# Seminar: Finding What a PepSY Domain Wants from a Minibinder

The target is a PepSY domain-containing protein from Xenorhabdus.

Target sequence: MKLGESENSNDENVLLKVDKKYTSFLFKAINAANDEAKKRNIDIKNHYISFKKAICRESNKELYLVYFYEIEVTSDNWMDLSSGDLKDIEVTMDANTGEIISIYGSR

Starting binder sequence: GKLSYSNKRQILEAIIEVLSVAGKNKSRAELEAIMDYVLSILEEIPISELEERMNEVSEMLKKVGVSDEDVAYVRETVDRIMKTEIQ

Structure prediction before any mutation:
Amino acid sequence: MKLGESENSNDENVLLKVDKKYTSFLFKAINAANDEAKKRNIDIKNHYISFKKAICRESNKELYLVYFYEIEVTSDNWMDLSSGDLKDIEVTMDANTGEIISIYGSR
Amino acid sequence: GKLSYSNKRQILEAIIEVLSVAGKNKSRAELEAIMDYVLSILEEIPISELEERMNEVSEMLKKVGVSDEDVAYVRETVDRIMKTEIQ
Repeated sequence: MKLGESENSNDENVLLKVDKKYTSFLFKAINAANDEAKKRNIDIKNHYISFKKAICRESNKELYLVYFYEIEVTSDNWMDLSSGDLKDIEVTMDANTGEIISIYGSR
Repeated sequence: GKLSYSNKRQILEAIIEVLSVAGKNKSRAELEAIMDYVLSILEEIPISELEERMNEVSEMLKKVGVSDEDVAYVRETVDRIMKTEIQ
């Protein structure tokens, strides 16, 4: 029940329901991440997506963080990876304005 | 506060990168010991302890031949992550 459980409706065929108050932020982050991915010659269509709330500690600014990553890093695969294998992208947005504050990318 | 998975990944990426540059002359066991320690501290560490633990990691990196420049890169990664608190 708790693993893999959706916090949304009782429709068991729904894989994911994103609260509509986040929809514009998610679209903006995906577009920005895709543009960044193109600059880096990576393809994020098979990446995991993580969407989180955060606070900047220095300014108390509320943030939305959207993180794109391809592979789980584990104790079993760590030694097989090189610096270019991770292909992570993170888009940081102001939660109140939707402004993209920064984009992180794997080096 | 606690580290998010993405924060952990950014630290792990920095470690992978600097060890890939330095590691050709070191035993696999030495590299694995550093990675095992990093993985263990990142699993449940509170953010308030991260700087001290990463200072220990920095010393381990120096011992296996990681340059001062690359150690600084790891520390810069940690500093950036500490500016953000996941809710």

Everything here is computed: a structure prediction model's interface score, not a laboratory assay, decided whether each swap counted as better, worse or the same.

## Q87V

The first incumbent was the starting design itself. The first step changed Q87, the last residue of the binder, in the loop after its strand. Q87 paired backbone to backbone with the target's K53 and lay against the target's K53, A54 and I55.

As long as V87 was included, the binder was predicted to track the incumbent closely, so the swap was not carried forward. V87 kept the backbone pairing and all three neighbors. Probably the side chain mattered little because the hydrogen bonding here ran through the backbone.

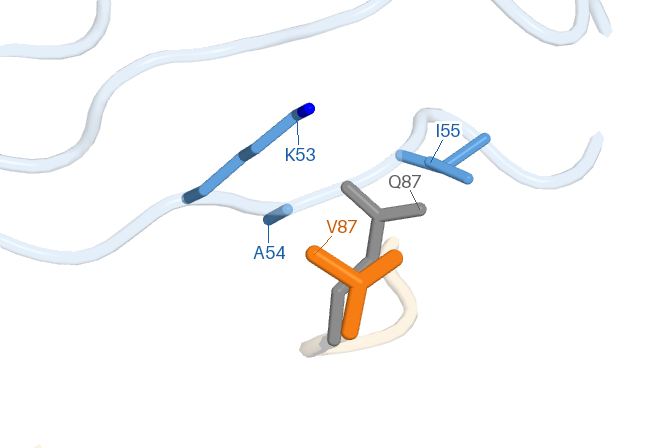
Close-up of Q87V, with the old side chain in gray, the new one in orange, and the target's K53, A54 and I55 in blue. Only one of the repeated predictions is pictured each time, with dashes for its possible hydrogen bonds; the text goes by what most predictions agree on, which may be fewer bonds.

## R80A

Next came R80, on the binder's helix 4, where its long side chain rested against the target's Y104. The swap cut it back to alanine.

Carrying A80, the binder was predicted to form a weaker interaction with the target than the incumbent did, and R80 stayed. The model gave no placement reliable enough to read new contacts from. A likely reason is size: alanine is too short to cover the Y104 ring as arginine did.

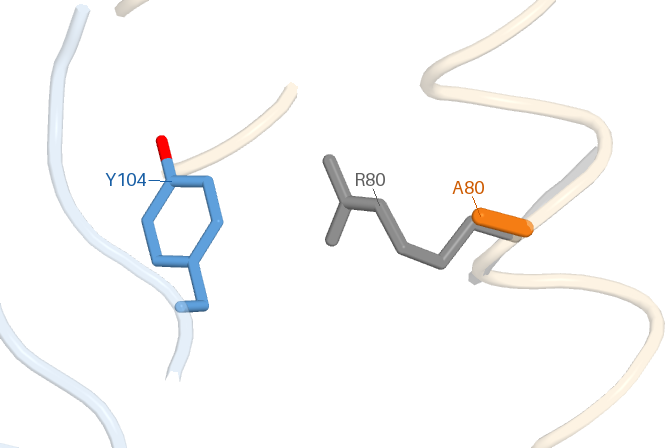
Close-up of R80A, the variant laid onto the earlier design's pose, with the target's Y104.

## Y73N

Y73 also sat on helix 4, with its aromatic ring against the target's R107. The swap put the smaller, polar asparagine there.

Carrying N73, the modelled complex appeared less stable than the incumbent's, so Y73 was kept. Again the prediction was too uncertain for contacts to be listed. The loss may reflect the missing ring, which had given R107 a broad surface to lie on.

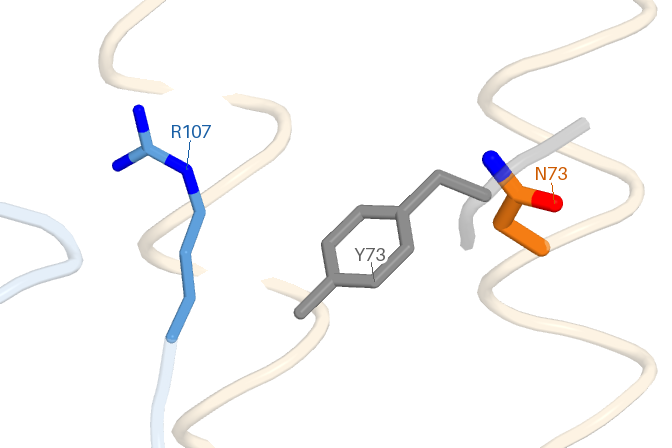
Close-up of Y73N, with the target's R107.

## I16Y

I16, on the binder's helix 1, packed against two greasy target residues, W78 and L81. The swap replaced it with tyrosine, which is larger and carries a polar hydroxyl.

With Y16 applied, binding to the target was presumably reduced, by the model's reckoning, and the incumbent stood. No trustworthy pose came back, so the contacts can't say why. One possibility is that tyrosine was too bulky for a spot that isoleucine filled.

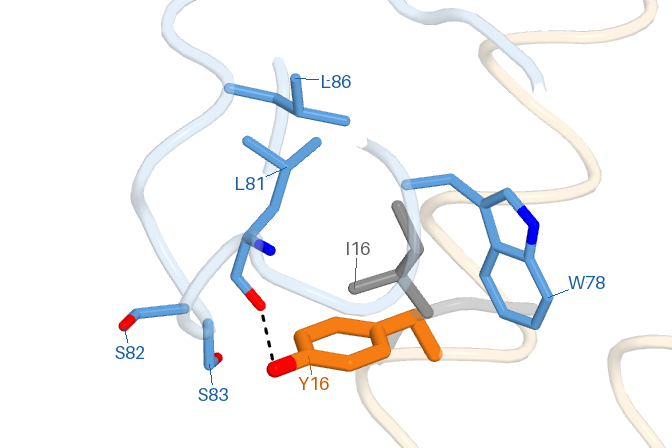
Close-up of I16Y, with the target's W78, L81, S82, S83 and L86.

## E17R

One turn along helix 1 from E13, E17 packed on the target's S83 and formed a salt bridge with the target's R107. The swap reversed its charge.

As long as R17 was included, the binder was predicted to track the incumbent closely; the swap was not adopted. R17 still packed on S83, but the salt bridge was gone. Meanwhile the binder's E13 no longer sat close to the target's D88, which is also negative. Relief of that repulsion may have offset the lost salt bridge, though the contacts don't settle it.

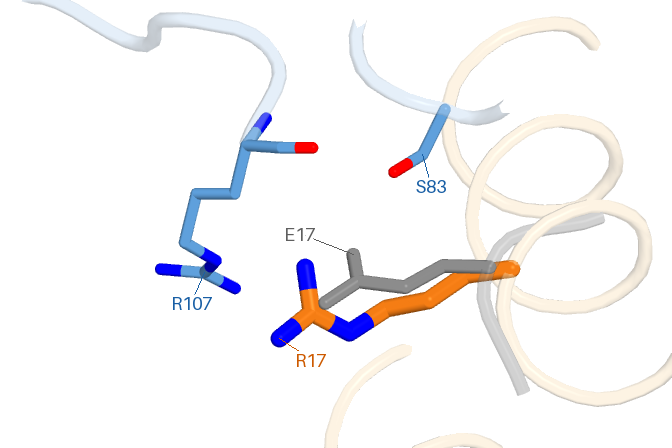
Close-up of E17R, with the target's S83 and R107.

## I47E

I47, on the binder's helix 3, came only marginally near the target's R57. The swap traded this greasy residue for a negatively charged one.

Carrying E47, the binder was predicted to form a stronger interaction with the target than the incumbent did, and the swap was carried forward. E47 made a salt bridge with R57. Elsewhere, E13 gained a hydrogen bond to the target's Y67, while S20 packed on S82 and bonded to the backbone of S83. In exchange, Y5 lost its packing on Y69, S6 on Y67 and Q10 on Y104. The simplest inference is that a negative charge suited the positive R57 better than isoleucine did.

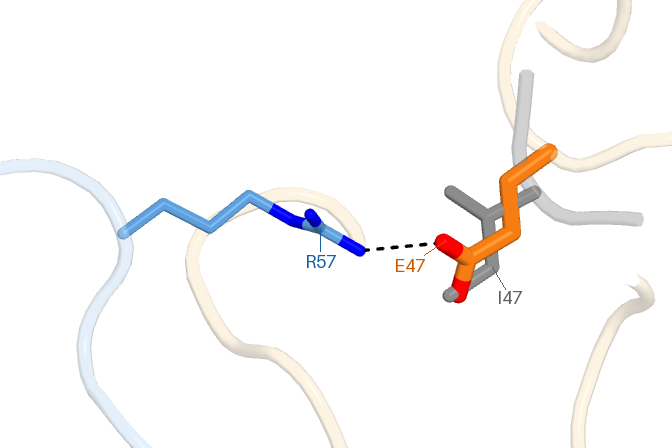
Close-up of I47E, with the target's R57.

## T84R

With E47 now in the incumbent, the next step turned to T84 on the binder's only strand. Its backbone made a hydrogen bond to the target's R57. The swap introduced a long, positively charged arginine.

Carrying R84, the complex with the target was predicted to be more stable than the incumbent's, and R84 joined E47 in the design. The backbone bond to R57 was no longer seen, but the new side chain packed on the target's L65 and formed a salt bridge with its E90. That opposite-charge pairing probably accounts for much of the gain.

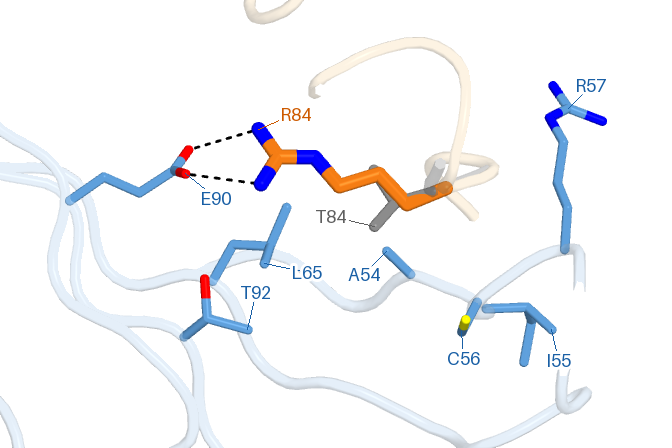
Close-up of T84R, with the target's A54, I55, C56, R57, L65, E90 and T92.

## E13Y

E13, on helix 1, packed on the target's L86 and D88, which set two negative charges close together. The swap removed the binder's charge and brought in a large aromatic residue.

With Y13 applied, binding to the target was presumably reduced, on the model's estimate, and E13 remained. Yet Y13 gained local contacts: it packed on V73, L86 and D88 and its side chain bonded to the backbone of I71. The binder's S6 lost a hydrogen bond to the target's K52. The contacts don't really explain the drop; tyrosine's bulk is one candidate.

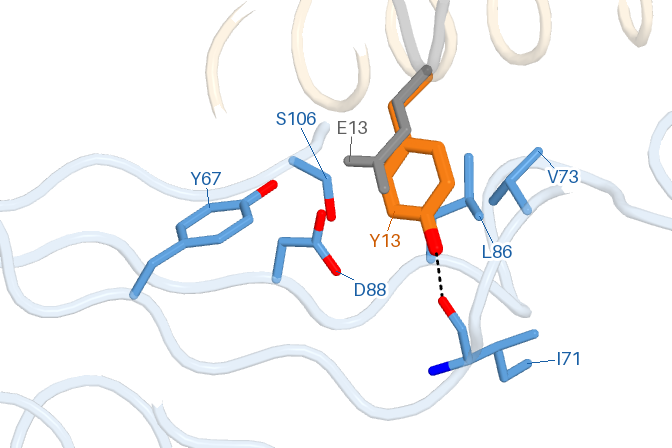
Close-up of E13Y, with the target's Y67, I71, V73, L86, D88 and S106.

## I86Y

I86, on the strand beside the C-terminus, had only light contact with the target's K52, K53, A54 and L65. The swap enlarged it to tyrosine.

As long as Y86 was included, the binder was predicted to underperform the incumbent, so I86 stayed. The ring did pack on K52, A54 and L65. N7 also gained a hydrogen bond to K52, and R84 gained a backbone bond to R57 and a side-chain bond to T92. But neighboring Q87 lost its backbone pairing with K53 and its packing on A54. The larger side chain may have disturbed that end of the strand.

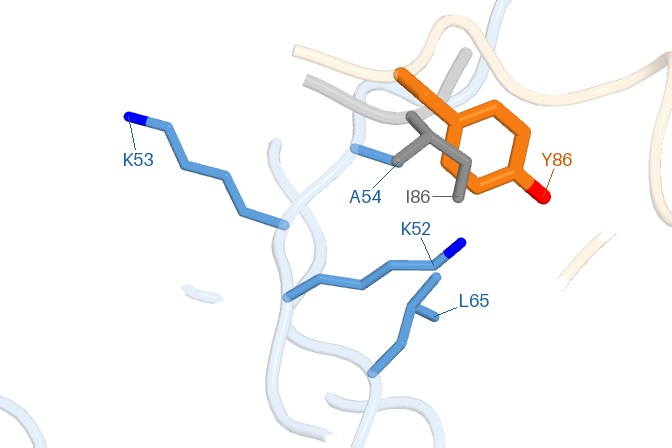
Close-up of I86Y, with the target's K52, K53, A54 and L65.

## L12N

L12, on helix 1, packed on the target's V73, one greasy side chain against another. The swap made it polar.

Carrying N12, the binder was predicted to form a weaker interaction with the target than the incumbent did, and L12 was retained. N12 held no lasting contact with the target. K83 gained packing and a salt bridge with the target's E58, and R84 a hydrogen bond to T92, while E85 lost its salt bridge with R57. Polar asparagine was probably a poor partner for V73.

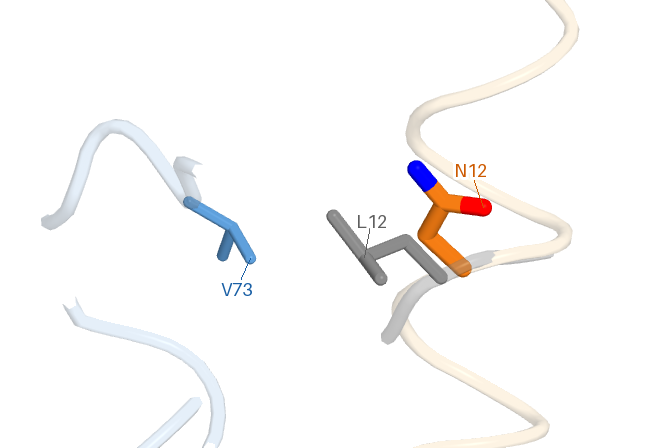
Close-up of L12N, with the target's V73.

## E13V

This step returned to E13, still packed on the target's L86 and D88 with its charge facing another of the same sign. This time the swap was to valine, which is small, greasy and neutral.

Carrying V13, the complex with the target was predicted to be far more stable than the incumbent's, and V13 was carried forward alongside E47 and R84. V13 packed on L86 alone. The likely reason is that valine removed the repulsion with D88 and offered L86 a greasy partner. Since tyrosine had also removed the charge, without benefit, size seems to matter here too.

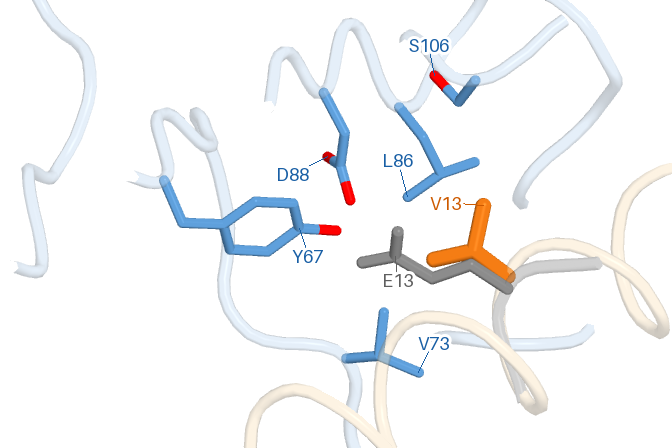
Close-up of E13V, with the target's Y67, V73, L86, D88 and S106.

## Q87V on the new incumbent

The terminal Q87 was tested again, now beside V13, E47 and R84. As before, it paired through its backbone with the target's K53 and packed on K53, A54 and I55.

With V87 applied, predicted binding to the target was presumably maintained, and Q87 stayed by default. V87 kept the backbone pairing and its packing on K53 and I55, losing only A54. The inference from the first test still fits: the backbone matters more here than the side chain.

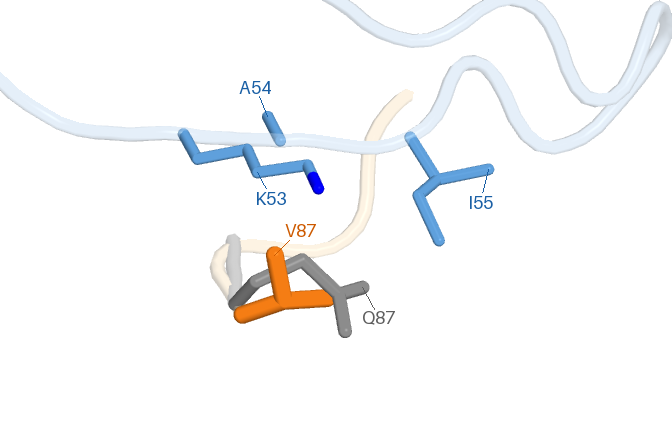
Close-up of Q87V in the later design, with the target's K53, A54 and I55.

## R9V

R9, on helix 1, was a busy residue. It packed on the target's Y67 and Y69, its side chain bonded to the backbone of I71, and it made a salt bridge with D88. The swap left a short, uncharged valine.

As long as V9 was included, the binder was predicted to underperform the incumbent by a wide margin, and R9 was kept. V9 packed only on Y67. Y5 picked up packing on Y69, I16 on L86 and L39 on S75, but Y5 lost its hydrogen bond to E72. Valine could not replace arginine's charge or its hydrogen bond, which probably explains much of the fall.

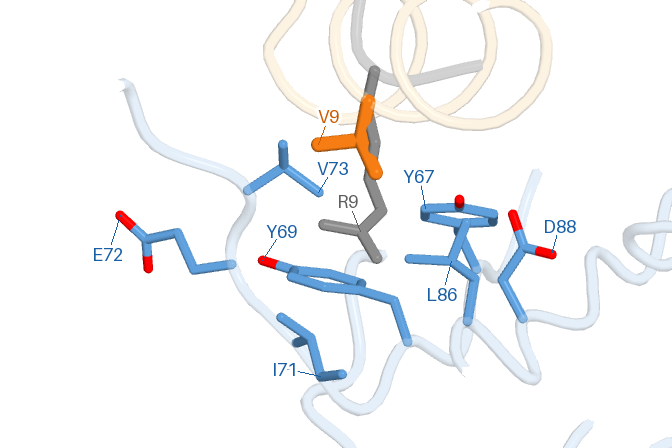
Close-up of R9V, with the target's Y67, Y69, I71, E72, V73, L86 and D88.

## K26G

K26 lay in the loop between helices 1 and 2 and had no lasting contact with the target. The swap removed its side chain altogether.

Carrying G26, the binder was predicted to form an interaction with the target that matched the incumbent's, and K26 stayed. G26 made no lasting contact either, although L31 lost its packing on the target's M79. The position probably lies too far from the target for its side chain to count for much.

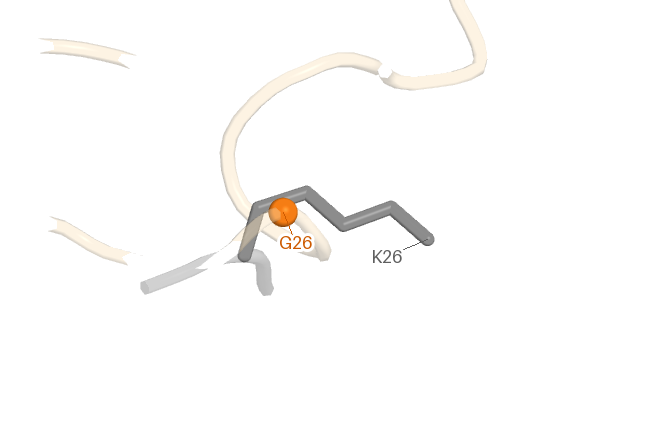
Close-up of K26G, where no target residue is close enough to be drawn.

## K83G

K83, near the end of helix 4, paired backbone to backbone with the target's R57. Here too the swap removed the side chain.

Carrying G83, the complex with the target was predicted to be as stable as the incumbent's, so nothing was carried forward. The pairing with R57 survived, and Y5 gained packing on Y69. Glycine still has a backbone, which is probably why so little changed.

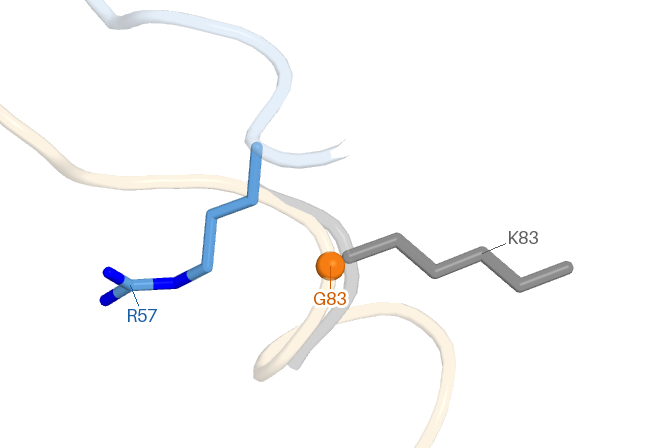
Close-up of K83G, with the target's R57.

## I86V

I86, which still only grazed the target's K52, K53, A54 and L65, was now trimmed to valine, a slightly smaller greasy residue.

With V86 applied, binding to the target was presumably maintained, as the model saw it, and I86 stayed. V86 packed on K52, and Y5 gained packing on Y69. The two side chains are alike in character, so a near tie is unsurprising.

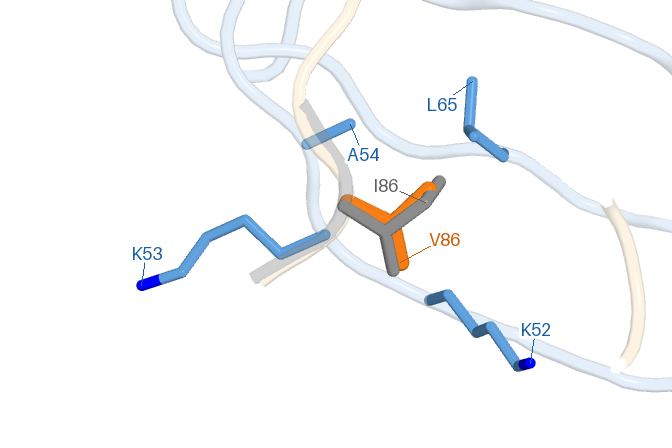
Close-up of I86V, with the target's K52, K53, A54 and L65.

## E85I

E85, on the strand, paired backbone to backbone with the target's I55. Its side chain packed on R57 and formed a salt bridge with it. The swap kept some bulk but discarded the charge.

As long as I85 was included, the binder was predicted to underperform the incumbent, and E85 was kept. I85 held the pairing with I55 and the packing on R57, but not the salt bridge. Y5 gained packing on Y69, while R80 lost a salt bridge with E90 and Q87 its packing on A54. The missing negative charge opposite R57 is the likeliest cause.

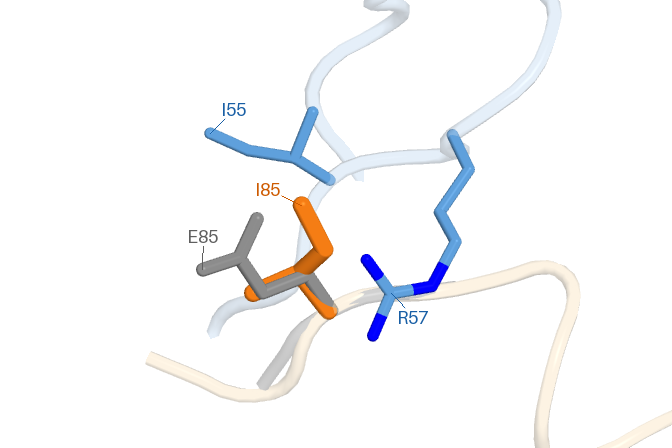
Close-up of E85I, with the target's I55 and R57.

## The final design

That was the last step. The overall best carried three swaps, I47E, T84R and E13V, and was predicted to bind far more strongly than the starting design.

Final binder sequence: GKLSYSNKRQILVAIIEVLSVAGKNKSRAELEAIMDYVLSILEEIPESELEERMNEVSEMLKKVGVSDEDVAYVRETVDRIMKREIQ

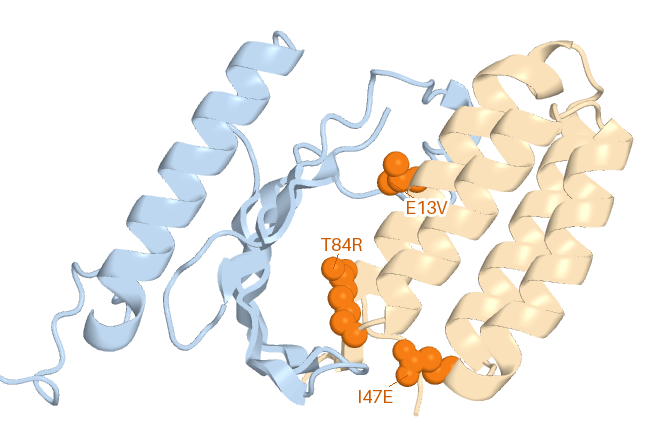
The whole final complex, with the target in pale blue, the binder in pale orange, and the side chains that differ from the start as orange spheres.

## What this target wants from a binder

The predictions favor matching charges. The target's R57 favored acids, at binder positions 47 and 85. Its acidic residues favored arginine: R9 opposite D88, and R84 opposite E90. Not every salt bridge proved essential, though, since reversing the charge at position 17, opposite R107, cost little.

Between the charges, helix 1 needs greasy side chains of the proper size. L12 suits V73, I16 suits W78 and L81, and a small valine at 13 suits L86. An acid at 13 sits poorly beside D88, and tyrosine did not help at either 13 or 16. On helix 4, Y73 against R107 and R80 against Y104 are worth keeping, though the reasons are less certain because those variants gave no readable contacts.

The strand end pairs with the target through its backbone, so position 87 accepted valine, and at 83, where the helix ends, even glycine was tolerated. Position 86 accepted valine but not bulky tyrosine. Position 26 looks free to vary.

What to avoid, then, is an acid beside D88, the loss of charge opposite R57 or D88, a polar residue against V73, and extra bulk at 13, 16 or 86.